Client: A single glutamate on my target, a spore coat protein from Bacillota, meets a tyrosine, a lysine and a phenylalanine of my nanobody.

Target: MEQKNANLSERELMMDMLNSQKQLMSLYSLDLSEAACPKLRNTLGSLFSDVSNDQYKLWDLMNRKGYYPVDQAEKQKLDQAKQKAQQMKPTVN

Starting nanobody: EVQLVESGGGLVQAGESLRLSCAASGSISNIIIMGWYRQPPGKQREGVAAIDRYELAVYAESVKGRFAISKANAKNTVYLQMNSLRPEDTAVYYCKVFLIDTDYWGQGTQVTVSS

Modelled complex:
């Protein structure tokens, strides 16, 4: 069984899922900011939190599978942030 | 442990439809994504469609507009509606579920589309 192409197509599906979940969270956030009914606001807040937790789980799964590629620009930004943090101690976790 | 039971495969003619089912049972509370994969003859297994707990669905480009993935609420059963089937859709179709730290495959069901 060739795993390379299966991993690539699986990675693409999972990336699409992450993007869809991000869009759903954005929609709930906007709806919450416009809701006047306290019950509706509470429900939207819970939905936002639930999707956020699931998105983290999917991200973590992708990371453990090696499917979440580090963009070279993102990697460069991370390396620069690490170097800067080593030059001065952070005061907030 | 999760057990997967697949059904719905068969032989059809091009242009026809089939509906695949996959029922998950066992330790299912941690399933975050359910999906379908396929392995055409002599080719690598490839992803077809996936769906999360909120019924957000994603598809491979080759099946968009023809296939629809859905869930039965409260049963952890996933379906793949396959419309406008083509000979190149011929494959063994596998159900897969993802948990936080592992995944499980179904046994596969054969779909054969004759021209």

Consultant: That is the target's E10, met by the nanobody's Y37, K96 and F98 on a largely helical site. Numbering is sequential along each chain, not an antibody scheme. Every structure and binding outcome here is computed, not measured.

Client: With that design as the baseline, how do L56->W in CDR2 and I100->D in CDR3 affect binding?

Consultant: Predicted binding is essentially unchanged. Tryptophan trades the target's S20 and Q21 for Q23 and L27, while aspartate loses a backbone hydrogen bond to target R64. The pose shifts, and new packing may offset lost hydrogen bonds. The baseline stays.

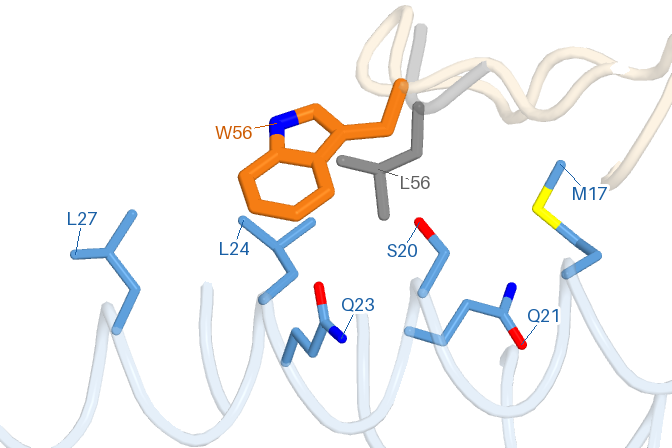
L56->W beside target S20, Q21, Q23, L24 and L27, with the old side chain gray, the new orange and the target blue. Here and below, any dashes link polar atoms that lie close in one sampled model; some don't hold up in repeat predictions, and the text doesn't count them.

Client: Do R53->S and L56->I, both in CDR2, make the association less stable?

Consultant: No, modelled stability is about the same. Serine gives up a salt bridge to target D54 but also removes a positive charge near target K57, which may compensate. Isoleucine keeps leucine's contacts and adds target M17. Neither is kept.

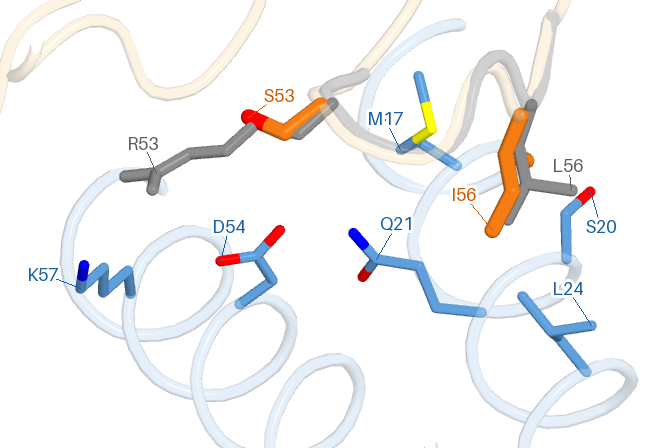
L56->I and R53->S with target M17, S20, Q21, L24, D54 and K57.

Client: Will A50->V, D52->Q and F98->W let it engage more strongly?

Consultant: No, about as strongly, by prediction. Valine reaches target L13, and glutamine preserves the hydrogen bond to target Q21. Tryptophan hydrogen-bonds to target E10 but leaves K65. The baseline stands.

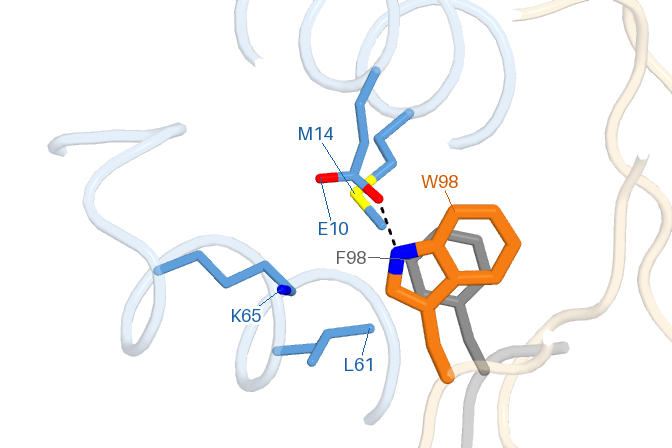
F98->W among target E10, M14, L61 and K65.

Client: Does L56->W with D101->Q in CDR3 disrupt the association?

Consultant: Yes, severely in the prediction, with no reliable pose, so both are dropped. Tryptophan was tolerated in the first round, which casts suspicion on losing D101. That aspartate only grazes target R64, so its contacts offer little explanation.

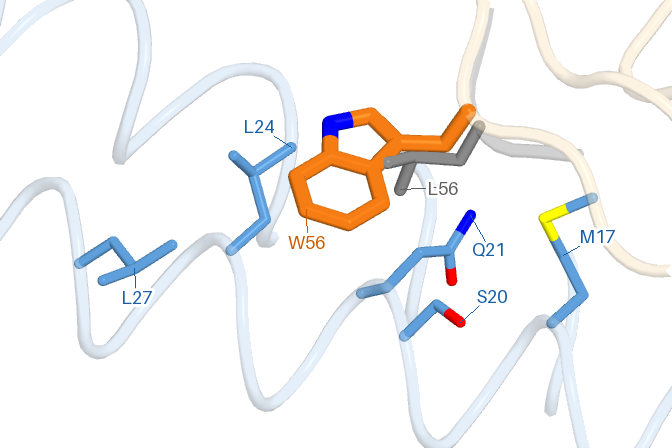
L56->W near target M17, S20, Q21, L24 and L27.

Client: How would you classify L56->T, F98->N and I100->Q?

Consultant: Expected binding is about unchanged. Threonine packs against target M17 and S20, losing Q21 and L24. Asparagine hydrogen-bonds to target E10 while still touching M14 and L61, and glutamine bonds to target D60. These polar contacts may replace the lost packing. The baseline remains.

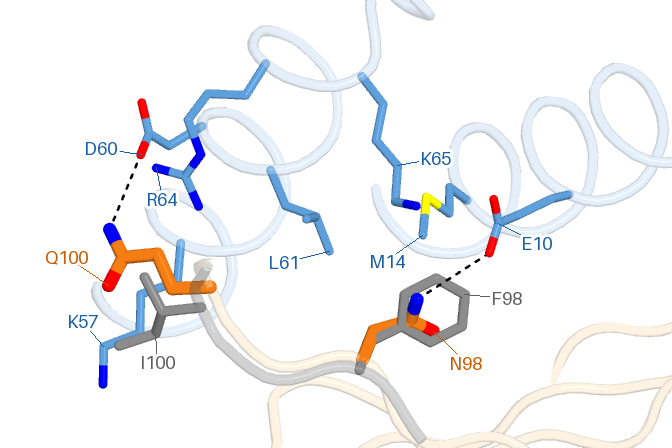
F98->N and I100->Q with target E10, M14, K57, D60, L61 and R64.

Client: Is the association less stable with D52->I, K96->R and D101->T?

Consultant: Yes, it is predicted to be far less stable, with no trustworthy pose. Isoleucine cannot make D52's hydrogen bond to target Q21, arginine reshapes the partner of target E10, and D101 is replaced again. Any could be responsible, and none is kept.

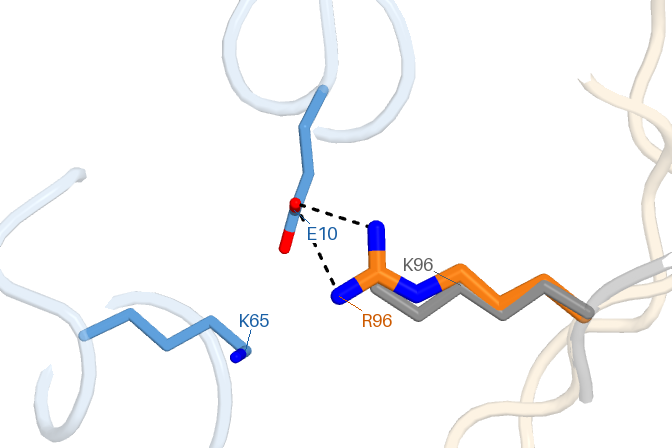
K96->R beside target E10 and K65.

Client: Will V58->Y and Y59->F in CDR2, plus F98->I, strengthen engagement?

Consultant: No, modelled engagement is far weaker and the pose is uncertain, so we discard them. V58 sits against target L13, D16 and M17, where tyrosine may be too bulky. Y59 makes little contact, but F98's ring, lying on target M14 and L61, goes too.

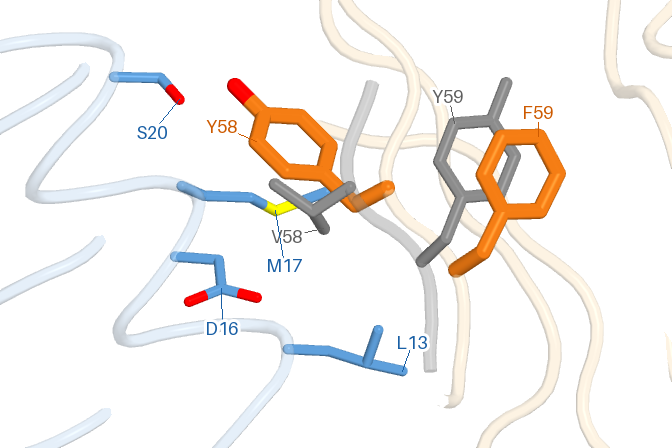
V58->Y and Y59->F near target L13, D16, M17 and S20.

Client: Do F98->P and D103->E, both in CDR3, disrupt the association?

Consultant: No, they are predicted to promote it, and this becomes the baseline. Proline retains target M14 and L61 while leaving E10 and K65. Glutamate keeps the salt bridge to target K65, despite nearing E10's like charge. The nanobody's I32 and I33 gain packing on target L58 and M17, respectively. That resettling may help, though neither change can be credited alone.

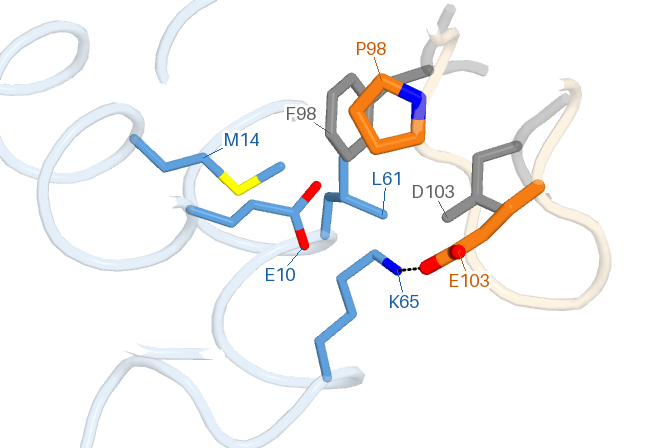
F98->P and D103->E with target E10, M14, L61 and K65.

Client: What is the effect of Y59->W and P98->G?

Consultant: Predicted binding decreases sharply, so the baseline holds. Tryptophan, like tyrosine, hardly meets the target. Glycine loses target M14 and only brushes L61, suggesting that this hydrophobic patch needs a side chain over it. Glycine may also loosen the loop.

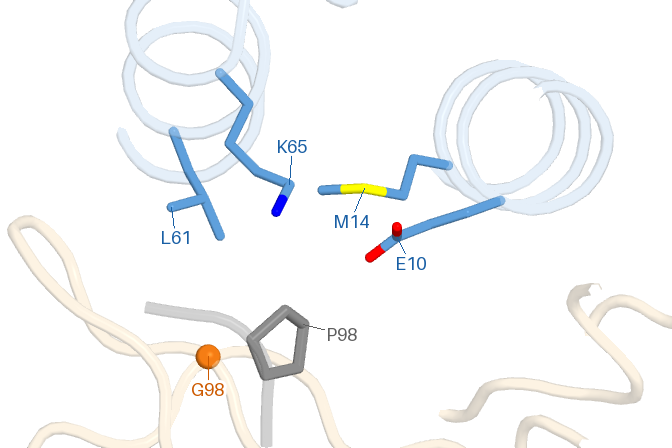
P98->G beside target E10, M14, L61 and K65.

Client: Do V58->L and, in CDR3, L99->Y destabilize the association?

Consultant: Yes, greatly, in the model, and neither is kept. Leucine touches the same target residues as valine, and position 99 stays marginal. However, the nanobody's Y54 loses its hydrogen bonds to target D54 and the D50 backbone. Extra bulk at 58 may nudge CDR2 out of place.

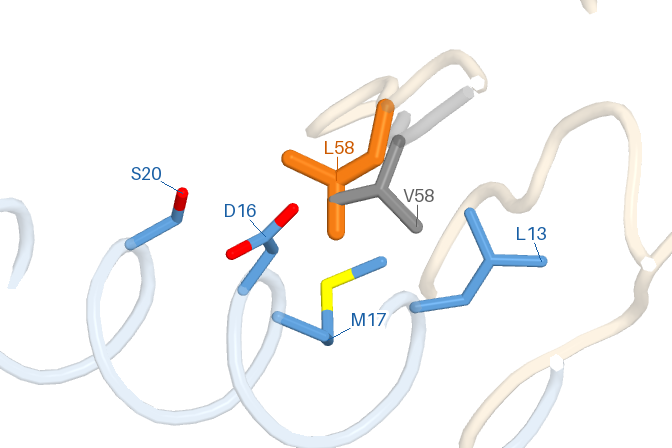
V58->L against target L13, D16, M17 and S20.

Client: Will D52->P, L56->F and V58->P give stronger engagement?

Consultant: No, it is expected to be weaker, so the baseline stays. Proline 52 loses the hydrogen bond to target Q21, and phenylalanine packs only against target S20. Proline 58 keeps valine's contacts, but the nanobody's Y54 moves off target D54. Two prolines may distort CDR2.

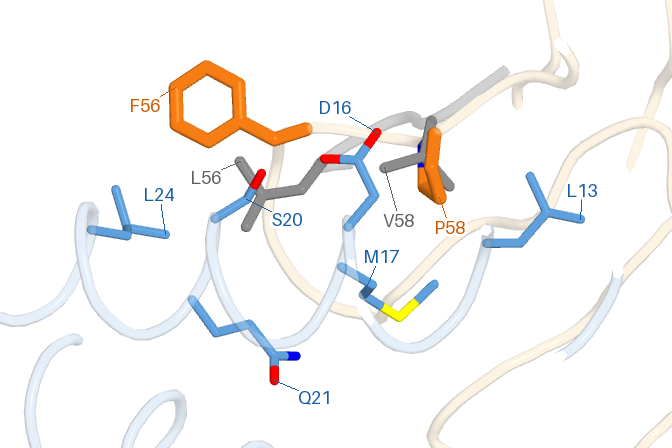
V58->P and L56->F with target L13, D16, M17, S20, Q21 and L24.

Client: Do Y54->V and L56->Y disrupt the association?

Consultant: Yes, the predicted disruption is large, with no dependable pose, and we drop both. The nanobody's Y54 packs against target D50, V51 and D54 and forms hydrogen bonds there. Valine has neither its reach nor its hydroxyl, although the added bulk at 56 could also matter.

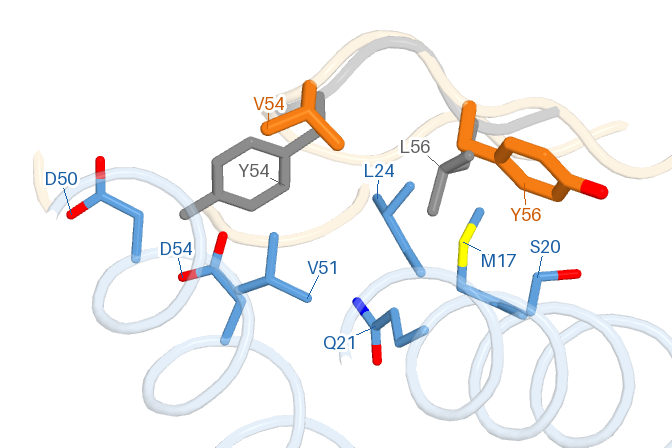
Y54->V and L56->Y near target S20, Q21, L24, D50, V51 and D54.

Client: How do you classify I51->T, Y54->L and I100->M?

Consultant: Computed binding is greatly decreased, without a credible pose, so the baseline remains. The nanobody's I51 hardly contacts the target, and I100, here against target L61 and R64, has tolerated substitution before. That points tentatively to leucine, which cannot supply tyrosine's side-chain hydrogen bonds.

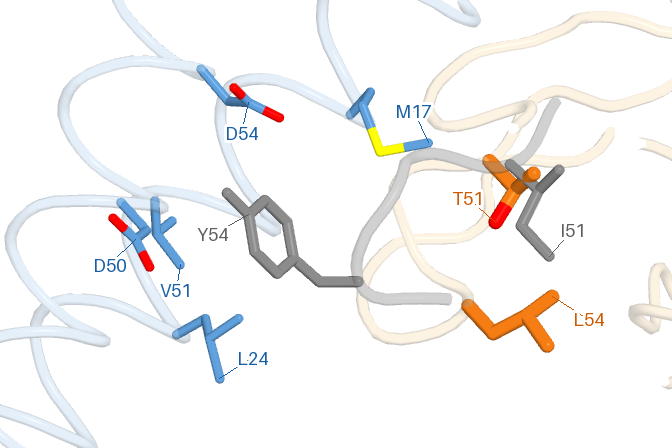
Y54->L and I51->T, laid onto the baseline's pose, with target M17, L24, D50, V51 and D54.

Client: Do D52->S, Y54->F and I100->Y make the association less stable?

Consultant: Yes, far less stable by prediction, and no pose is convincing. Phenylalanine keeps the ring but lacks the hydroxyl, hinting that a donor matters beside the target's aspartates. Serine may also fall short of target Q21, so the cause is not isolated. None is kept.

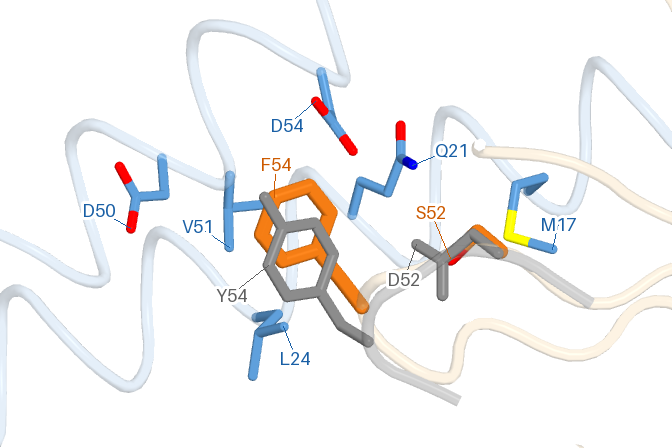
Y54->F and D52->S, laid onto the baseline's pose, with target Q21, L24, D50, V51 and D54.

Client: Will I33->L in CDR1, R53->S and P98->F let it engage more strongly?

Consultant: Yes, more strongly in the model, making this the baseline. Leucine covers target M14 as well as M17, and phenylalanine regains target E10. Serine again gives up both the salt bridge and the nearby like charge. The nanobody's Y54 adds a hydrogen bond to the backbone of target V51, and I100 regains its bond to target R64. Fuller packing over the methionines plausibly helps, but the three share the credit.

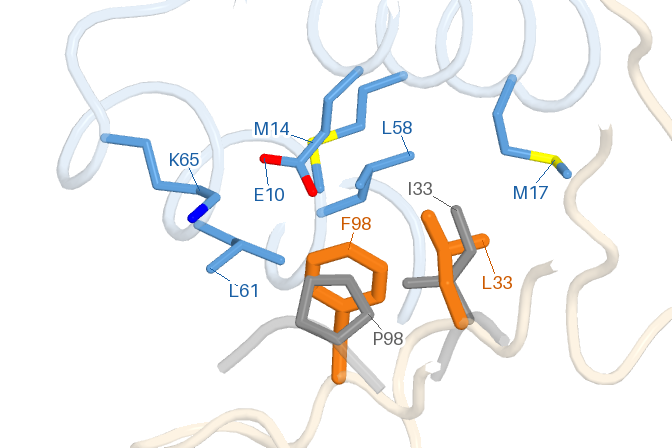
P98->F and I33->L with target E10, M14, M17, L58 and L61.

Client: Do D52->N, V58->Y and I100->P disrupt the association?

Consultant: Yes, badly, as predicted, so they are dropped. Asparagine bonds to target D54 instead of Q21, and tyrosine keeps target D16 but loses L13 and M17. Proline preserves the backbone bond to target R64. The nanobody's Y54 loses its bonds to the target backbone, again suggesting a displaced CDR2.

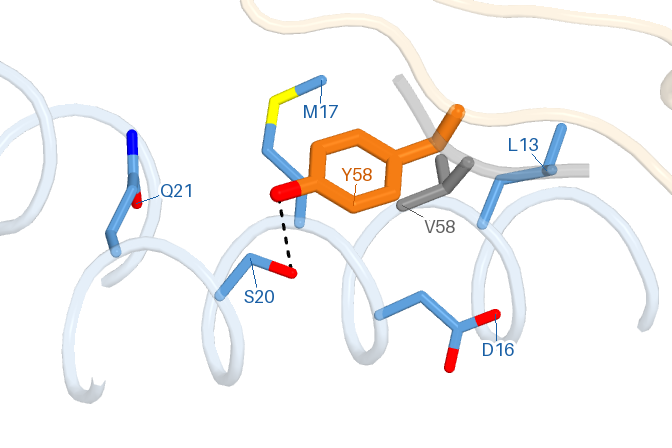
V58->Y beside target L13, D16, M17, S20 and Q21.

Client: Which design is best overall?

Consultant: The one carrying I33->L, R53->S and D103->E, with F98 restored. It is predicted to bind far better than the start, with moderate confidence in the interface.

Final nanobody: EVQLVESGGGLVQAGESLRLSCAASGSISNIILMGWYRQPPGKQREGVAAIDSYELAVYAESVKGRFAISKANAKNTVYLQMNSLRPEDTAVYYCKVFLIDTEYWGQGTQVTVSS

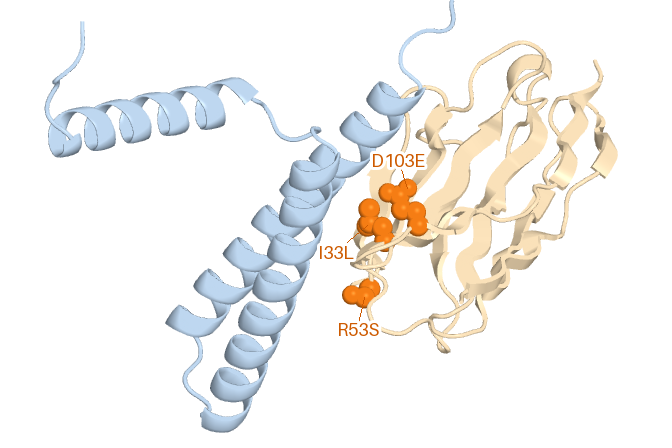
The final complex, with the target pale blue, the nanobody pale orange and side chains differing from the start as orange spheres.

Client: So what does this target want?

Consultant: The predictions favor hydrophobic cover for the target's L13, M14, M17 and L61, supplied by the nanobody's I32, L33, V58 and F98. Around that, they favor polar partners: Y37 and K96 for target E10, D52 or glutamine for target Q21, an acid at 103 for target K65, and tyrosine at 54 for target D50, V51 and D54.

Nanobody positions 53, 56 and 100 look more forgiving, and 98 accepts several side chains. The predictions argue against glycine at 98, replacing Y54 or V58, losing the bond to target Q21, and perhaps altering D101. Each warning comes from combined changes, so it remains an inference.